# Shaping a nanobody against a bacterial putative endonuclease

The target is a putative endonuclease from bacteria, possibly a single domain of it.

Target sequence: MVQHRYFVTIVANANRTIYIGVTSDLEQRIQQHSAKTFAGFTAQYGLSQLVYFEEFGDVRDAIEREKQLKGFRRAKKVALIEAQNPHWEDVAADWFS

Starting nanobody, numbered sequentially along the chain: QVQLQESGGGLVQAGDSLRLSCAASGRTDSINYMGWFRQAPGKEREFVAGIYSSIDRTHYADFVKGRFTISRDNVKNTVYLQMNSLKPEDTAVYYCAANENLTGVRRAESYSYWGQGTQVTVSS

A model of the two together, with the target as the first chain:
Amino acid sequence: MVQHRYFVTIVANANRTIYIGVTSDLEQRIQQHSAKTFAGFTAQYGLSQLVYFEEFGDVRDAIEREKQLKGFRRAKKVALIEAQNPHWEDVAADWFS
Amino acid sequence: QVQLQESGGGLVQAGDSLRLSCAASGRTDSINYMGWFRQAPGKEREFVAGIYSSIDRTHYADFVKGRFTISRDNVKNTVYLQMNSLKPEDTAVYYCAANENLTGVRRAESYSYWGQGTQVTVSS
Repeated sequence: MVQHRYFVTIVANANRTIYIGVTSDLEQRIQQHSAKTFAGFTAQYGLSQLVYFEEFGDVRDAIEREKQLKGFRRAKKVALIEAQNPHWEDVAADWFS
Repeated sequence: QVQLQESGGGLVQAGDSLRLSCAASGRTDSINYMGWFRQAPGKEREFVAGIYSSIDRTHYADFVKGRFTISRDNVKNTVYLQMNSLKPEDTAVYYCAANENLTGVRRAESYSYWGQGTQVTVSS
């Protein structure tokens, strides 16, 4: 039986501006972010990188978590990221070689 | 707390296969990545292979060269390392490790939990 997986993602640019989203295909979403950041947009070193993700089995849980995270103050979002990625490294750095 | 238990090591001849298992127990919901490391006498621990808990993305050290395959069974909270075409150079203690971070997956210092190790010896 195919299990459906859903992900809440946090993507950040070089200025650590945070973007929160939901996807059912994490790898494809990261390729889309990389292509959009790279293709024709060079105004900033704000290349968007995956800095955090959470997995869910139910899309409604992922959507509710996304809404919750979007409501966090910046300090709380930062604490969440740094608990599992203290240096804001690109989680997907070697996913596409 | 997470406890890791390796099994499946042993003495084999060059060209043989072994399958290592690592069973995780305890508070495993905090684990984002599971890795295998090995340590030969007089050498530092080195990364062998790893896999995320939530996605089918894996990593392998260059020396693996397609000989080893990592997989997981989330129902059993178990990670497997299938080792084929074993060479004497693969002789080492193999350690299972669990990483609470999403990054640093190839570096031993990023891992919070370690098994006690299982010996793999490959004779020529």

Every structure and outcome here is a computed prediction, with no experiment to confirm it.

## Round 1: Leu102Val

Predicted binding by the Leu102Val variant trails that of the starting design. The binder's Leu102, in CDR3, rests against target Tyr52, Phe53 and Val91, while its backbone hydrogen-bonds to the backbone of target Gln84. Valine yields no reliable bound structure. Being shorter and branched next to the backbone, it may fit this hydrophobic patch poorly. Leucine stays.

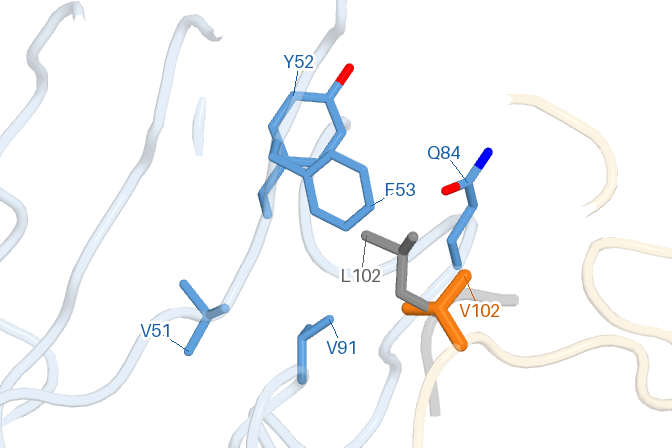
Leu102Val near target Tyr52, Phe53, Gln84 and Val91, with the old side chain gray, the new one orange and target residues blue. Throughout, dashed lines are the polar contacts of just the one model drawn; only those that persist from model to model count as bonds in the text.

## Round 2: Asn32Arg

Against the target, Asn32Arg makes for a better predicted binder. In CDR1, Asn32 hydrogen-bonds to target Gln84. Arginine keeps a hydrogen bond and also lies against that glutamine, while binder Thr103 gains contact with target Asn85. A long side chain with a polar tip can offer both packing and hydrogen bonding, which may explain the gain. This variant becomes the current lead.

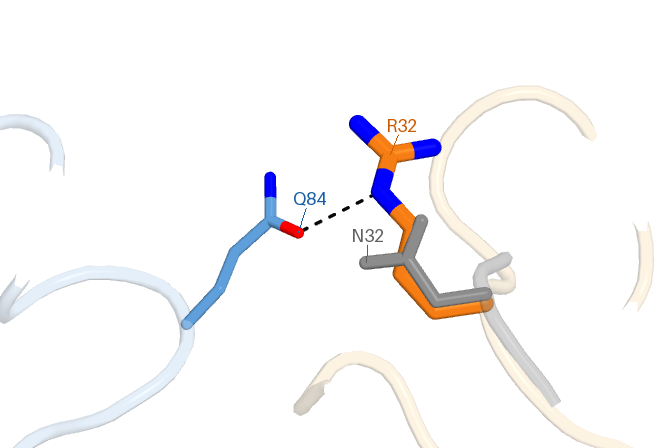
Asn32Arg beside target Gln84.

## Round 3: Thr103Val

With Thr103Val, predicted binding comes out weaker than for the current lead. Thr103, in CDR3, hydrogen-bonds to target Asn85 and touches Asn85, Glu89 and Val91. Valine has nearly the same shape and keeps that packing, but the hydrogen bond disappears. The comparison suggests that threonine's hydroxyl is useful beside this partly polar loop, and threonine is retained.

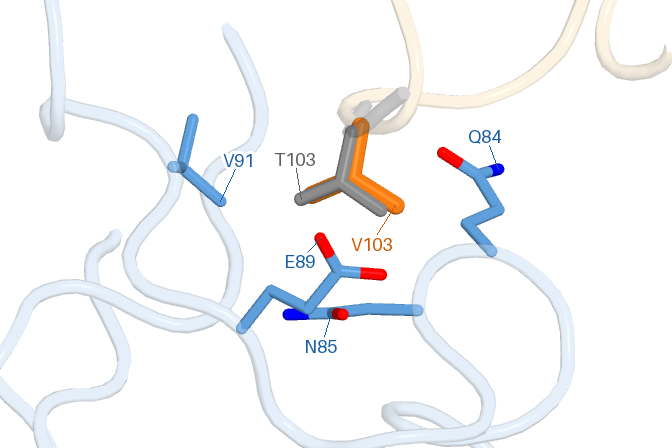
Thr103Val among target Gln84, Asn85, Glu89 and Val91.

## Round 4: Tyr52Ile + Asn101His

In the modelled complex, the Tyr52Ile + Asn101His variant binds far less favorably than the current lead. The binder's Tyr52, in CDR2, leans on target Trp95 and hydrogen-bonds to it, and Asn101, in CDR3, touches target Gln84. The variant cannot be placed with confidence. Isoleucine removes an aromatic ring and histidine introduces one, but their effects cannot be separated. Neither is kept.

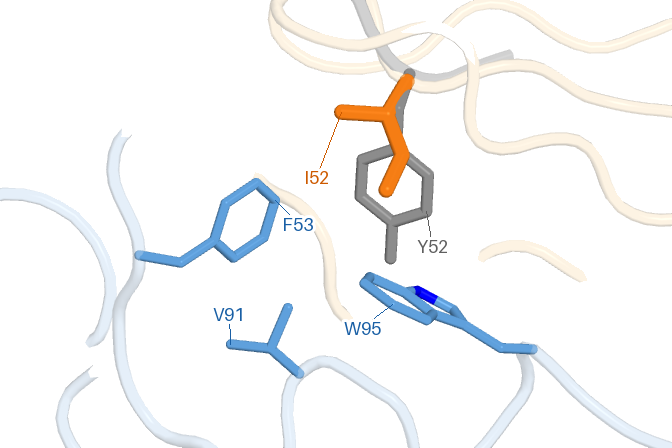
Tyr52Ile in the binder, near target Phe53, Val91 and Trp95.

## Round 5: Thr103Asn + Arg106Leu

According to the prediction, the Thr103Asn + Arg106Leu variant binds much worse than the current lead, and no dependable complex emerges. In the lead, Thr103 hydrogen-bonds to target Asn85, and Arg106, also in CDR3, forms a salt bridge with target Asp94. Leucine cannot pair with a charge, and asparagine changes both shape and hydrogen-bond geometry. Either could be responsible, and both are dropped.

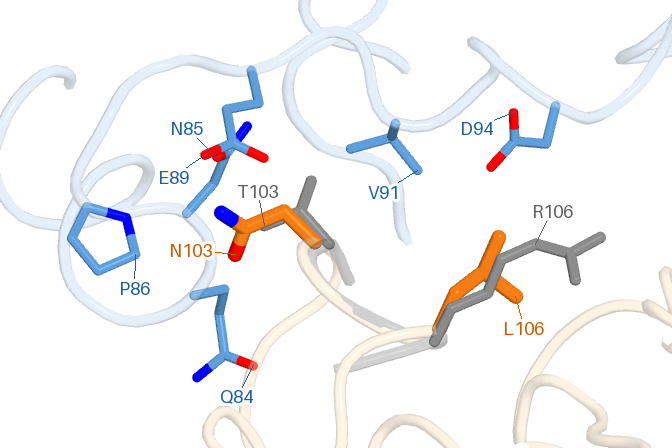
Thr103Asn + Arg106Leu near target Asn85, Glu89, Val91 and Asp94.

## Round 6: Tyr52Trp

Consider Tyr52Trp, which leaves predicted binding about where it is. The binder's tyrosine hydrogen-bonds to target Trp95, whereas tryptophan gives up that bond and spreads across target Phe53, Val91 and Trp95. Binder His59 also reaches Trp95.

Elsewhere, binder Arg32 and Ile55 lose their packing with target Gln84 and Phe53, respectively, and Thr103 loses its hydrogen bond to target Asn85. Gains and losses seem to cancel, so the lead keeps tyrosine.

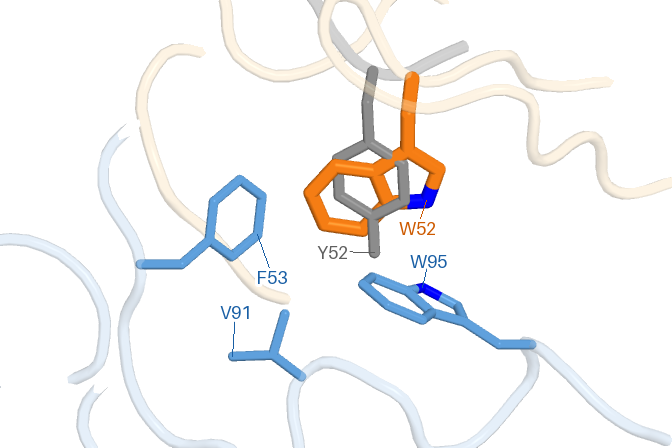
Tyr52Trp in the binder, facing target Phe53, Val91 and Trp95.

## Round 7: Ser54Val

Predicted binding by the Ser54Val variant falls below that of the current lead. Ser54, in CDR2, touches target Glu55 and hydrogen-bonds through its backbone to target Arg5. Valine preserves both interactions and adds contact with target Phe53, yet is not adopted. The contacts do not explain the loss, though a nonpolar branch may be unwelcome beside charged residues.

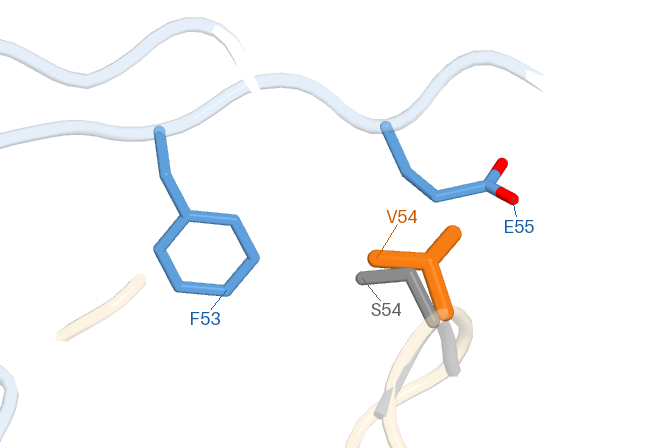
Ser54Val next to target Phe53 and Glu55.

## Round 8: Leu102Tyr

Leu102Tyr makes for a much worse predicted binder, with no trustworthy bound arrangement. Leucine sits against target Tyr52, Phe53 and Val91. An aromatic ring might seem a natural partner for these, but tyrosine is longer, flatter and tipped with a hydroxyl. Together with the valine result, this suggests that the site is selective about shape. Leucine remains.

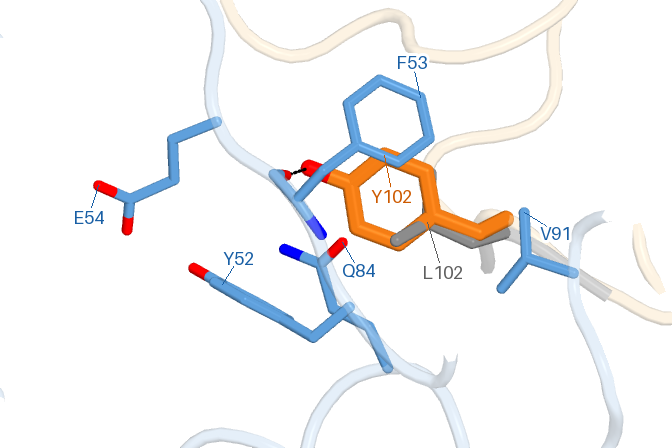
Leu102Tyr among target Tyr52, Phe53, Gln84 and Val91.

## Round 9: Ser54Asn

With Ser54Asn, computed binding comes out weaker than for the current lead. Like serine, asparagine touches target Glu55 and makes the backbone hydrogen bond to target Arg5. The only contact lost is an indirect one, the packing of binder Thr103 against target Asn85. Polarity alone does not appear sufficient at position 54, and the replacement is discarded.

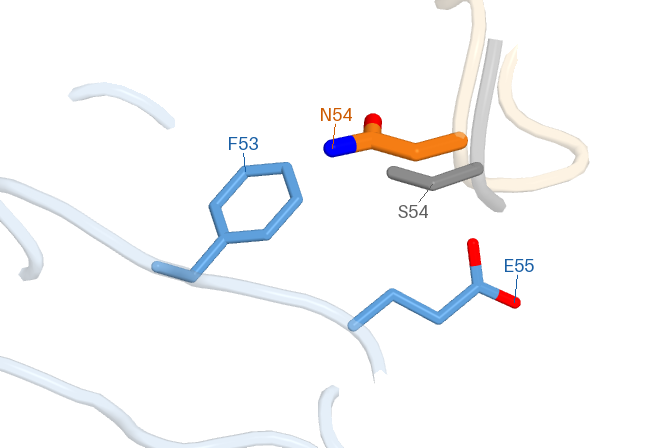
Ser54Asn next to target Phe53 and Glu55.

## Round 10: Ser54Gln

In the modelled complex, the Ser54Gln variant binds more favorably than the current lead. The backbone hydrogen bond to target Arg5 and the contact with target Glu55 both persist, so the contacts leave the gain unexplained. Glutamine carries its amide one carbon farther out than asparagine does, and that reach may suit the charged surroundings. The lead now contains Arg32 and Gln54.

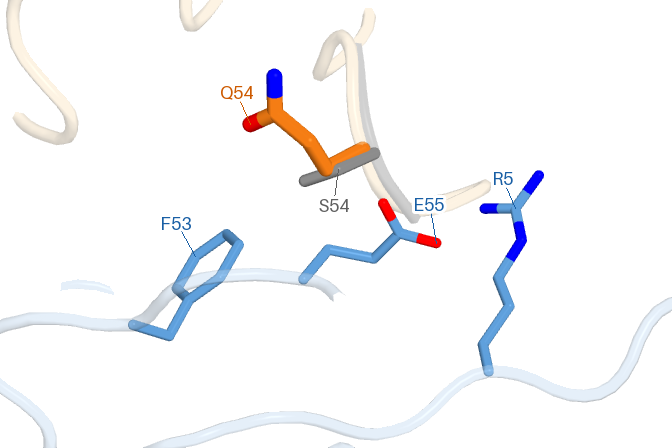
Ser54Gln near target Arg5, Phe53 and Glu55.

## Round 11: Thr103Val

According to the prediction, Thr103Val, now tested alongside Gln54, binds worse than the current lead. Valine again touches target Asn85, Glu89 and Val91 while forfeiting the hydrogen bond to Asn85. Neighboring binder Leu102 gains contact with target Gln84, which apparently does not compensate. Seeing the same loss on a second background strengthens the case for the hydroxyl, and Thr103 stays.

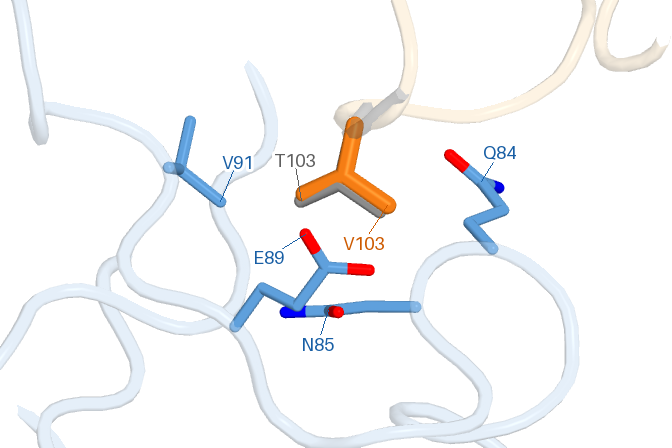
Thr103Val beside target Gln84, Asn85, Glu89 and Val91.

## Round 12: Leu102Ile

Consider Leu102Ile, which worsens predicted binding. Isoleucine keeps the backbone hydrogen bond to target Gln84 and the packing with Phe53 and Val91, but trades contact with target Tyr52 for contact with Gln84.

The change spreads. Binder Tyr52, Ile55 and His59 gain packing with target Phe53, Glu55 and Trp95, respectively. However, hydrogen bonds vanish between binder Arg32 and the target's Phe53 backbone, binder Tyr52 and the target's Val91 backbone, and the binder's Gln54 backbone and target Arg5. Merely moving a methyl branch seems to shift how the nanobody sits, and leucine is kept.

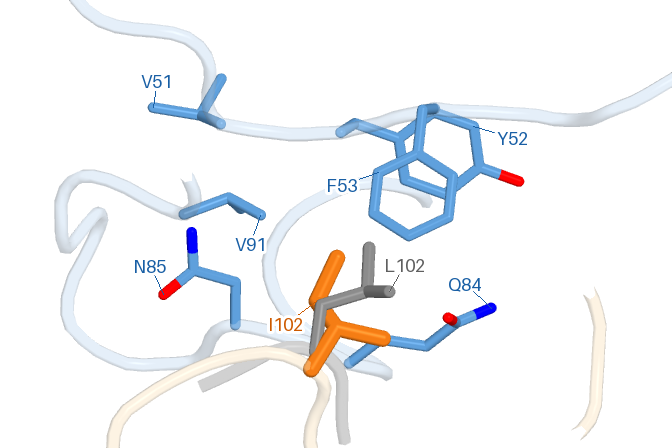
Leu102Ile among target Tyr52, Phe53, Gln84 and Val91.

## Round 13: Leu102Val

Predicted binding by the Leu102Val variant, this time with Arg32 and Gln54 present, lags far behind that of the current lead. Leucine's seat against target Tyr52, Phe53 and Val91 again gives way to an uncertain placement. Valine and isoleucine both branch at the first side-chain carbon, whereas leucine branches one carbon later, a geometry this patch may favor. The lead is unchanged.

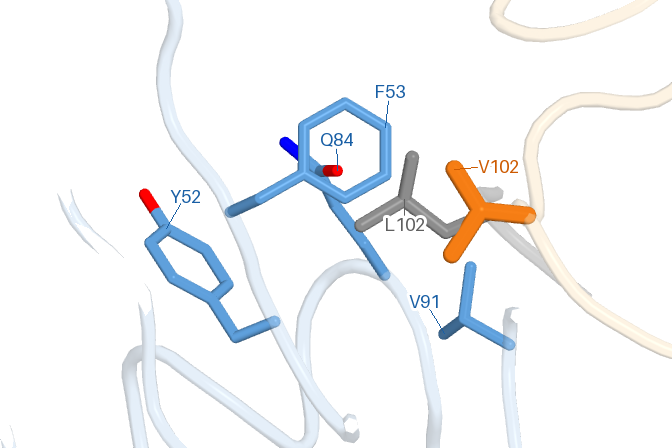
Leu102Val beside target Tyr52, Phe53, Gln84 and Val91.

## Round 14: Asn101His + Thr103Tyr

Asn101His + Thr103Tyr makes for a far worse predicted binder. In the lead, Asn101 touches target Gln84, and Thr103 fits against target Asn85, Glu89 and Val91. The variant has no convincing bound structure. Rings on both sides of binder Leu102 may crowd the loop, but neither replacement is tested alone, so the cause stays open. Both are set aside.

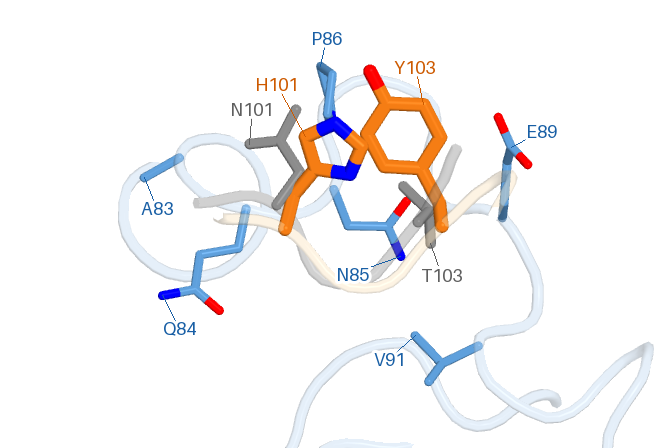
Asn101His + Thr103Tyr near target Gln84, Asn85, Glu89 and Val91.

## Round 15: Tyr52Trp + Asn101Leu

With Tyr52Trp + Asn101Leu, predicted binding comes out stronger than for the current lead. Binder Trp52 lies against target Phe53 and Trp95, giving up tyrosine's hydrogen bonds to Trp95 and the Val91 backbone. Leu101 touches target Gln84, as asparagine does, and binder Leu102 now touches it too. Binder His59 exchanges its hydrogen bond to target Asp94 for packing, while Arg32 and Ile55 lose packing with target Gln84 and Phe53, respectively.

Nonpolar contact may outweigh the lost hydrogen bonds. Tyr52Trp alone is about neutral in round 6, which hints at a role for Leu101, but that background differs and Leu101 is never isolated. The pair enters the lead together.

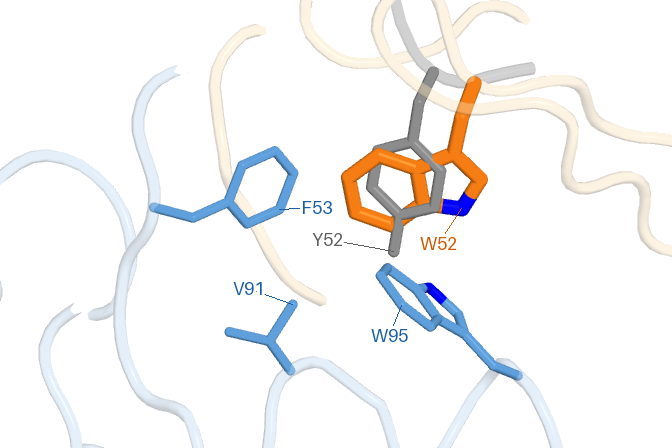
Tyr52Trp in the binder, alongside target Phe53, Val91 and Trp95.

## Round 16: Asp56Ser + Leu102Val

In the modelled complex, the Asp56Ser + Leu102Val variant binds far less favorably than the current lead, and its placement is unreliable. Asp56, in CDR2, only grazes target Arg5 and Glu27, whereas Leu102 engages target Tyr52, Phe53, Gln84 and Val91. Valine is the likelier cause, given its solo results, although the effect of removing aspartate's charge is unknown. Neither is carried forward.

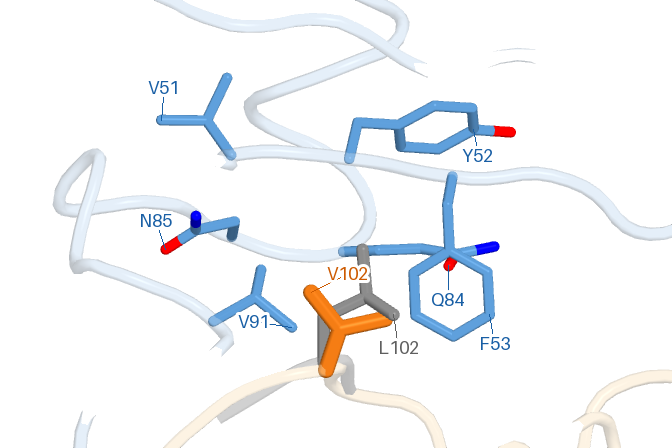
Leu102Val near target Tyr52, Phe53, Gln84 and Val91.

## Round 17: Thr103Leu

According to the prediction, the Thr103Leu variant binds much worse than the current lead, with no credible bound structure. In this lead, Thr103 touches target Glu89 and Val91 but no longer hydrogen-bonds to Asn85, so losing that bond cannot be the explanation. Leucine's greater bulk, or its lack of polarity beside a glutamate, may be at fault. Threonine stays.

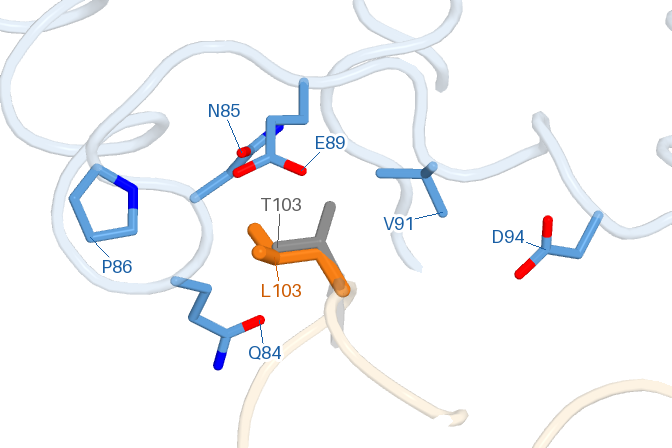
Thr103Leu near target Asn85, Glu89, Val91 and Asp94.

## The resulting design

The best design overall comes from round 15 and carries Asn32Arg + Tyr52Trp + Ser54Gln + Asn101Leu. It is predicted to bind far better than the starting nanobody, with moderate confidence in the modelled interface.

Final sequence: QVQLQESGGGLVQAGDSLRLSCAASGRTDSIRYMGWFRQAPGKEREFVAGIWSQIDRTHYADFVKGRFTISRDNVKNTVYLQMNSLKPEDTAVYYCAANELLTGVRRAESYSYWGQGTQVTVSS

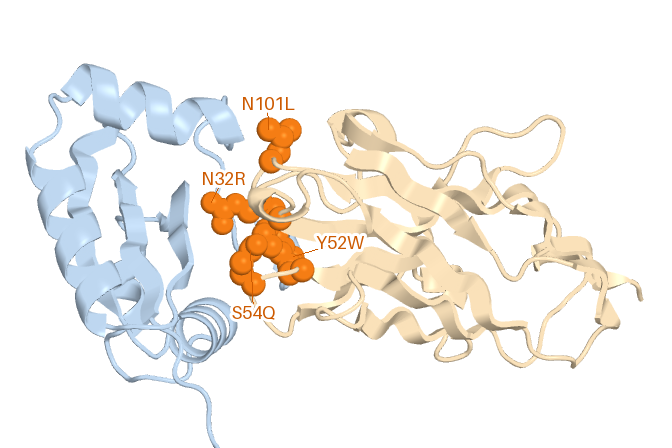
The whole final complex, with the target pale blue, the binder pale orange and side chains that differ from the start as orange spheres.

## What the predictions favor against this target

The predictions favor hydrophobic side chains of particular shapes at the center of the interface. Binder position 102 prefers leucine, which meets target Tyr52, Phe53, Gln84 and Val91 and pairs its backbone with that of Gln84. Target Trp95 gathers binder Trp52, Ile55 and Arg57, with Ile55 also reaching target Phe7. At binder position 52, tyrosine and tryptophan both serve, and tryptophan is favored together with Leu101, which rests against target Gln84.

Around this center, polar side chains are preferred. Binder Arg32 hydrogen-bonds to target Gln84 and the Phe53 backbone. Gln54 suits the area of target Arg5 and Glu55, and compact Thr103 suits that of Glu89 and Val91. Binder His59 touches target Asp94, and Arg107 forms a salt bridge with target Glu89. Framework Arg72 lies near target Arg5, a possible repulsion that remains untested.

The predictions argue against valine, isoleucine or tyrosine at binder position 102, valine or leucine at 103, and valine or asparagine at 54. Ile52, His101, Asn103, Tyr103, Leu106 and Ser56 appear only in unfavorable pairs, so they merit caution without being individually ruled out.